Designing a minibinder against an HflD homolog

The site on this target, the high frequency lysogenization protein HflD homolog from Gammaproteobacteria, mixes aromatic and aliphatic side chains with arginines and lysines. A binder has to cover greasy surface without stranding those positive charges away from water. All structures and effects on binding described here come from computation, with nothing measured at the bench.

Target sequence: MMQIIASEVPSLTVISPKYSQWEYQNLAMAGIAQCAYLVNSLANGGGASEYNLAASINPLLALNPRSVEDVYSSAANLGLGLRTLQNIFSNEKVRENTEVIRYTLGIMHLRGKLISNKRAQGILREKLQVIAPLDTLAALNSSDENEAERKLAAEQIYEQLADLYQDTISTLSYRIQVQGKIDNLKDKDIANRIRALLLAGIRSAVLWHQLGGRRWHLVFYRKRILLSVGNIRRKLISWV

Starting binder, 75 residues: MDMEKDAKKLLKEIKSSSDKEALKKMAEFLRKFFVELFGDVDEEDLEEIVKLVFSDDDAKEEKEDKIKFLEKYFS

A model of the two together, with the target as the first chain:
Amino acid sequence: MMQIIASEVPSLTVISPKYSQWEYQNLAMAGIAQCAYLVNSLANGGGASEYNLAASINPLLALNPRSVEDVYSSAANLGLGLRTLQNIFSNEKVRENTEVIRYTLGIMHLRGKLISNKRAQGILREKLQVIAPLDTLAALNSSDENEAERKLAAEQIYEQLADLYQDTISTLSYRIQVQGKIDNLKDKDIANRIRALLLAGIRSAVLWHQLGGRRWHLVFYRKRILLSVGNIRRKLISWV
Amino acid sequence: MDMEKDAKKLLKEIKSSSDKEALKKMAEFLRKFFVELFGDVDEEDLEEIVKLVFSDDDAKEEKEDKIKFLEKYFS
């Protein structure tokens, strides 16, 4: 039932009126930036919360979304991504954000490579159908034994997505060079999370592009993106 | 701002240019525009970022669409 790549993801047919198309484009871009931020954080020892991992990865596992809201469940799940866009486009400490900018643009570029590769799309379509969404059931966990089983299940999902990334995205003609501390990059669990996040970022890039997003527009739309991000964040605070 | 003058000059030049030459001129303009907006980025990082922004895979978009965008933005 999930059709992320091979059948030309249909999310444009169900754009909700809660946000404008321009705002939905920037929500999707926040999804990309959130993944890029977490990749950089993990590579440099900053970690990634279970919530932010689930919020960033689960859009990849959402089957046949009918709207942008269906992809992300809630714009609140993009809070980290919206903040990241604000930092990128505010022209504050651009040098400090260079790696996140590079990963964001690299994910957008990988989307382009993936769309022209039907073999990789076919593998993604087949394999994503059988991977269960991440489950953060902290409220239901009354036992350490259940927590251990839940965490093991999550690690298995990260590993499955990382293997899928290597079988598909890593075979494309462009590869994102993740930079960071050697000990982090060599850590199997960190590497699995990074690859899963890169794959999830490409999911958001597919949606972003479908909504009219283009890499070369970003330089010209800097102020408009900042305004849109601000408006979206205000809507999230004020019970809309 | 110098960018508006440069944009108008660019638009004149690319309307009479081949697609390959127009793309080259637009990439050079975008590099200058990026430097003006984002300031003190290392040259190596800037080169990679500009390459990522201006990749051939986005070139399925026609030259006319890019001209139209620039005309609207700088109008």

At the start, the binder's second helix rests on target Val219 and Phe220, its third runs along target Arg102, Leu105 and His109, and its fourth covers target Trp216, His217, Phe220 and Tyr221. Each candidate is made from the best binder so far, the working design, and compared with it.

The Phe33Leu + Phe38Val + Asp57Tyr candidate is predicted to perform worse than the starting binder. It shrinks side chains that touch target Val219, Phe220, Val94 and Arg222, and removes the charge paired with target Lys113. Any of these could matter, but there is no reliable model of the new complex to tell us.

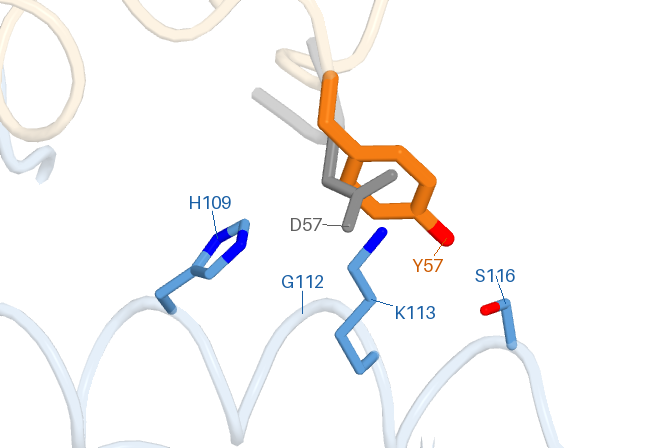
Asp57Tyr, laid onto the earlier pose near target His109 and Lys113, with the old side chain gray, the new one orange and target residues blue. The close-ups each come from a single predicted structure, whose polar contacts are dashed; the discussion ignores those that don't recur across predictions.

Grafting Leu37Phe onto the working design leaves its modelled grip about the same. The leucine touches target Val219 and makes a backbone hydrogen bond to Asn91, whereas the ring meets target Phe89 and Arg222. Binder Phe38 loses its own contact with that arginine, so this looks like an even trade, and leucine stays.

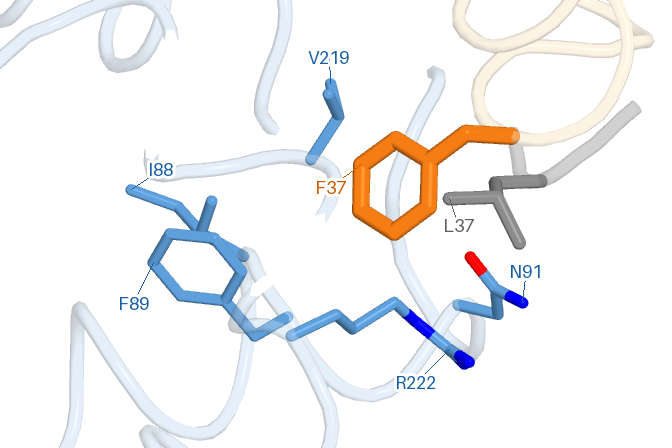
Leu37Phe beside target Phe89, Asn91, Val219 and Arg222.

Swap in Leu52Ile + Phe69Met + Tyr73Phe and the binder ends up far weaker in the prediction. Binder Leu52 originally nestles among target Leu105, Gly106, His109 and Tyr174, binder Phe69 sits in the aromatic cluster, and binder Tyr73 hydrogen bonds to the backbone of target Phe220. Branching, a ring and a hydroxyl all change together, and without a trustworthy pose the cause stays open.

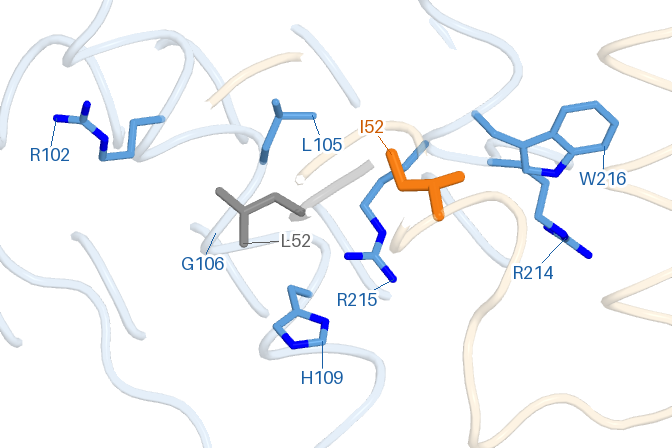
Leu52Ile, laid onto the earlier pose near target Leu105, Gly106 and His109.

My guess from the calculation is that Lys66Phe strengthens binding greatly. The lysine touches only target Trp216, while phenylalanine reaches both Trp216 and Phe220. A flat, nonpolar ring probably suits these aromatics better than a flexible, charged chain. Elsewhere, binder Val53 gains a backbone hydrogen bond to target Arg215. This becomes the working design.

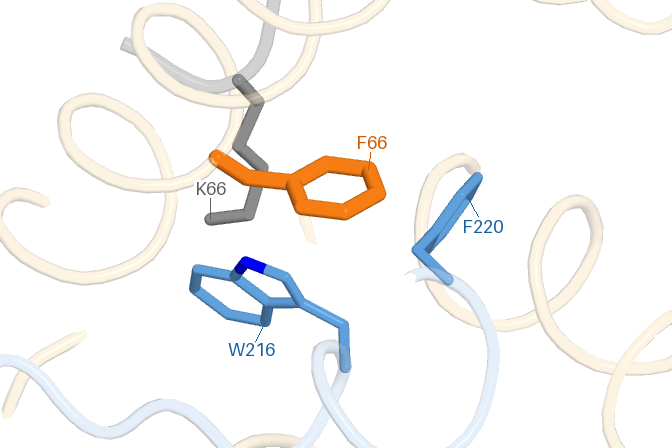
Lys66Phe with target Trp216 and Phe220.

Against the target, the Phe66Gln form is expected to perform far worse than the working design. Glutamine keeps contact with target Trp216 but misses Phe220, as lysine does, and the new hydrogen bond from binder Val53 disappears. Merely lacking a charge is apparently not enough here.

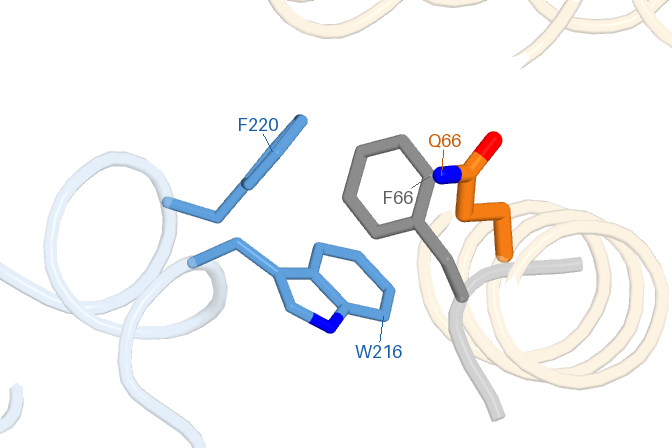
Phe66Gln with target Trp216 and Phe220.

Adding Leu37Phe + Leu52Gly + Tyr73Glu loosens the predicted grip. Glycine preserves backbone hydrogen bonds to target His109 and Arg215 but has no side chain to lay against Leu105 and Tyr174. Glutamate hydrogen bonds to target Tyr221 and abandons Phe220, while the new phenylalanine adds target Val219. The lost packing plausibly outweighs the gains, though no mutation can be singled out.

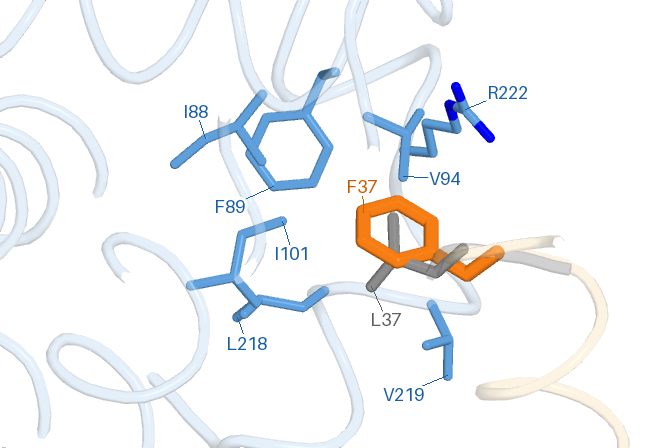
Leu37Phe among target Phe89, Val219 and Arg222.

Put in Phe69Met and the computed result is a far weaker binder. Phenylalanine spans target Trp216, His217, Phe220 and Tyr221, of which methionine retains only Trp216 and Tyr221. The pose shifts, and binder Tyr73 stops packing against target Phe220. A slim, flexible chain seems unable to replace the broad ring, even though both are hydrophobic.

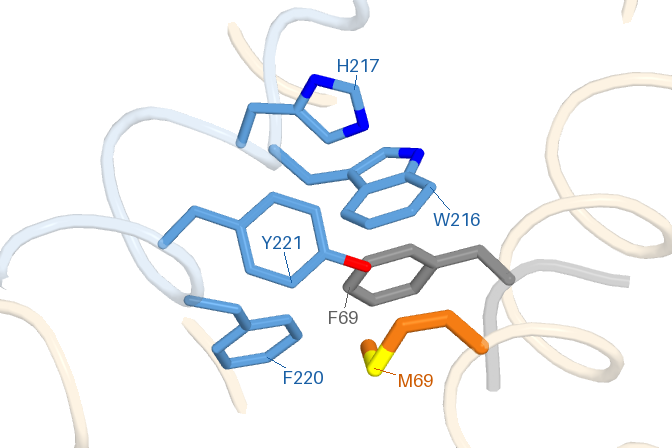
Phe69Met with target Trp216, His217, Phe220 and Tyr221.

Going by the model, Asp65Glu leaves binding essentially unchanged. Either acid forms a salt bridge with target Arg214 and leans on Trp216, so the extra methylene appears to be tolerated without adding anything. The working design keeps aspartate.

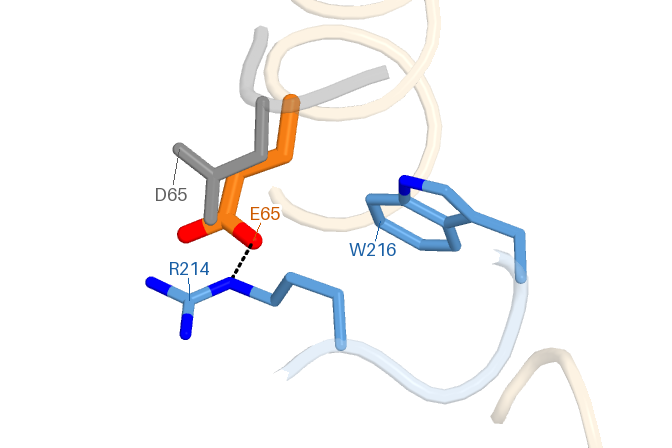
Asp65Glu beside target Arg214 and Trp216.

The Phe66Asn form performs far worse than the working design in the calculation. Asparagine touches target Trp216 and even hydrogen bonds to it, but does not reach Phe220. Together with lysine and glutamine, this suggests that covering both target rings is worth more than a polar bond to one.

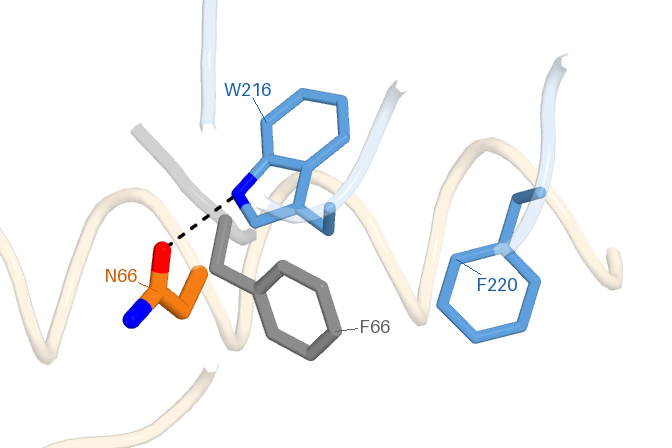
Phe66Asn with target Trp216 and Phe220.

Grafting on Phe34Pro + Leu37Tyr + Tyr73Asp sharply loosens the modelled grip. Proline gives up contact with target Val219 and may distort the binder's second helix, since it lacks a backbone amide hydrogen. Binder position 37 moves from target Phe89 and Arg222 to Val219 and Phe220. Aspartate trades packing against target Phe220 and Tyr221 for a salt bridge to Arg224. The individual costs cannot be separated.

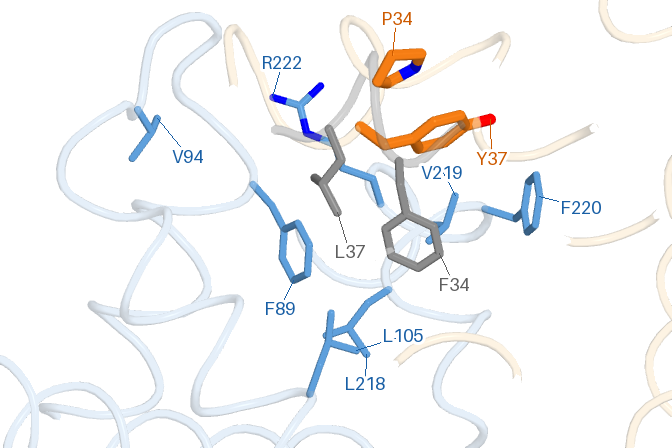
Leu37Tyr + Phe34Pro near target Phe89, Val219, Phe220 and Arg222.

With Leu37Phe + Asp58Glu + Phe69Tyr swapped in, the binder is predicted to end up far weaker. Binder position 37 keeps its partners, and the glutamate finds a salt bridge with target Arg111. However, the new tyrosine misses target His217, and binder Tyr73 no longer packs against target Phe220. Disturbance of the aromatic cluster is one plausible reading of the combined result.

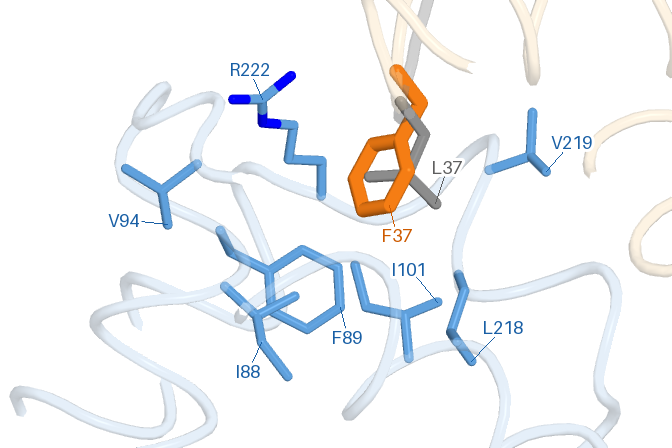
Leu37Phe near target Ile88, Phe89 and Arg222.

My reading of the prediction is that Phe33Asn + Phe38Tyr + Gly39Ser strengthens binding. Binder Phe38 lies against target Thr98 and Ile101, whereas tyrosine there hydrogen bonds to the backbone of target Leu218 and to Arg222, also resting against that arginine. Serine picks up target Lys93, while asparagine gives up the old ring's contacts with target Val219 and Phe220. The new polar anchoring may outweigh that loss, but the credit belongs to the set, and all three mutations enter the working design.

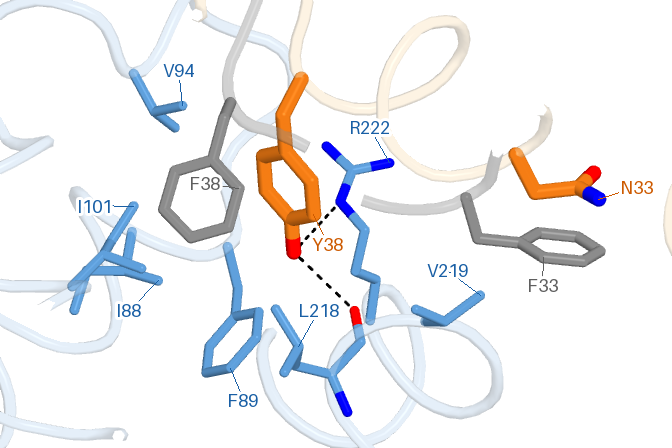
Phe38Tyr + Phe33Asn near target Ile101, Leu218, Val219 and Arg222.

Against the target, the Phe34Leu form is computed to do worse than this working design. The phenylalanine only grazes target Val219, and leucine makes no lasting contact. The effect may be indirect, because binder Leu37 loses target Val219 and binder Tyr38 loses its bond to target Leu218. Perhaps the ring helps position its neighbours.

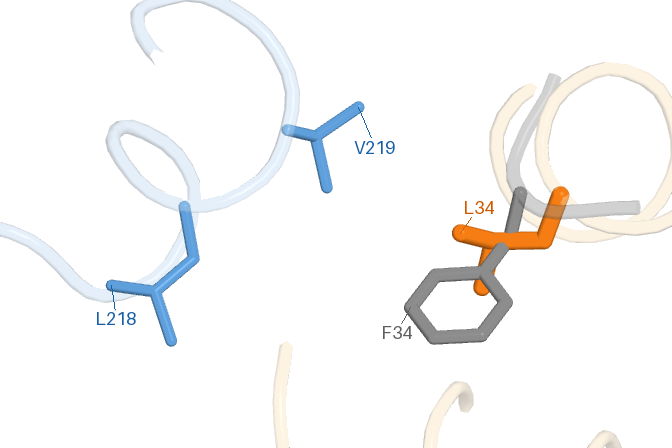
Phe34Leu beside target Leu218 and Val219.

Introducing Phe69Tyr alone greatly loosens the expected grip. Like methionine, tyrosine keeps target Trp216 and Tyr221 but loses His217 and Phe220. Binder Met3 and Ala7 also come away from target Phe220, and new hydrogen bonds from binder Ser55 do not compensate. The added hydroxyl probably prevents the ring from seating as before.

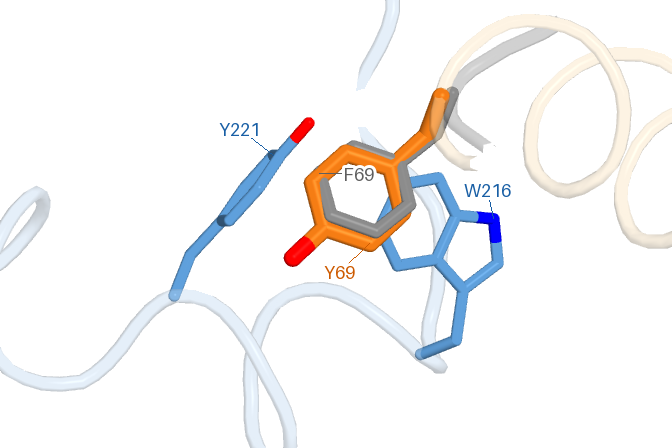
Phe69Tyr near target Trp216 and Tyr221, with the old binder laid onto the new pose.

Swap in Val41Tyr + Val53Asp + Phe54Tyr and predicted binding ends up much like that of the working design, although the pose shifts. Binder Tyr41 reaches target Thr98, and the aspartate exchanges packing against target Leu105, Arg215 and Trp216 for a salt bridge to Lys113. Binder position 54 moves from target Trp216 to Gly112. Gains and losses seem to cancel, and these mutations are not kept.

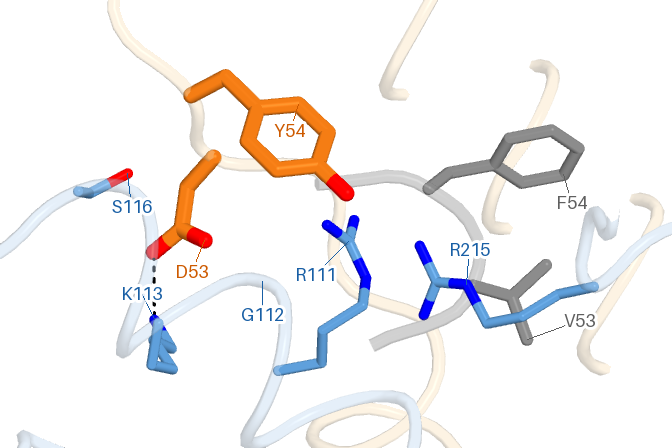
Val53Asp + Phe54Tyr near target Gly112, Lys113 and Arg215, with the old binder laid onto the new pose.

The best design overall carries Phe33Asn + Phe38Tyr + Gly39Ser + Lys66Phe. It is predicted to bind far better than the starting binder, with a confidently modelled interface.

Final sequence: MDMEKDAKKLLKEIKSSSDKEALKKMAEFLRKNFVELYSDVDEEDLEEIVKLVFSDDDAKEEKEDFIKFLEKYFS

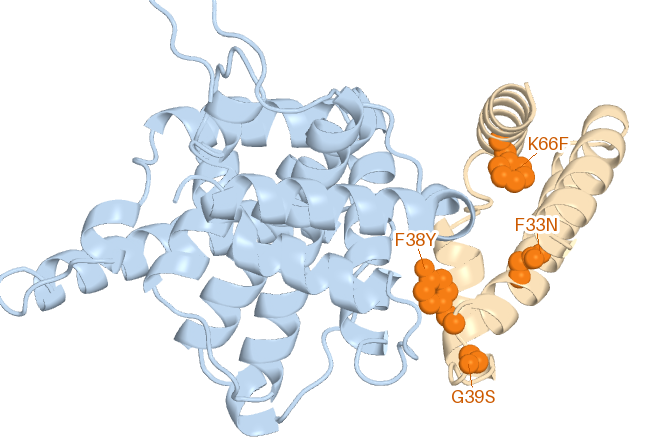
The final complex, with the target pale blue, the binder pale orange and side chains that differ from the start as orange spheres.

The predictions favor, above all, phenylalanines at binder positions 66 and 69 over target Trp216 and Phe220, supported by binder Leu70 and Tyr73. They also favor binder Tyr38 hydrogen bonding to target Leu218 and Arg222, in company with binder Asn33 and Ser39, and a retained phenylalanine at binder position 34. Binder Leu52 covers the patch around target Leu105, though it and Tyr73 are only varied in combinations. Acids meet the target's charges in the preferred model, with binder Asp45 and Glu48 at target Arg102, binder Asp57 at target Lys113, and binder Glu62 at target Arg215.

On the binder, the predictions argue against lysine or amide side chains at 66, methionine or even tyrosine at 69, and combinations that give up aromatic packing while gaining a salt bridge or hydrogen bond at position 73.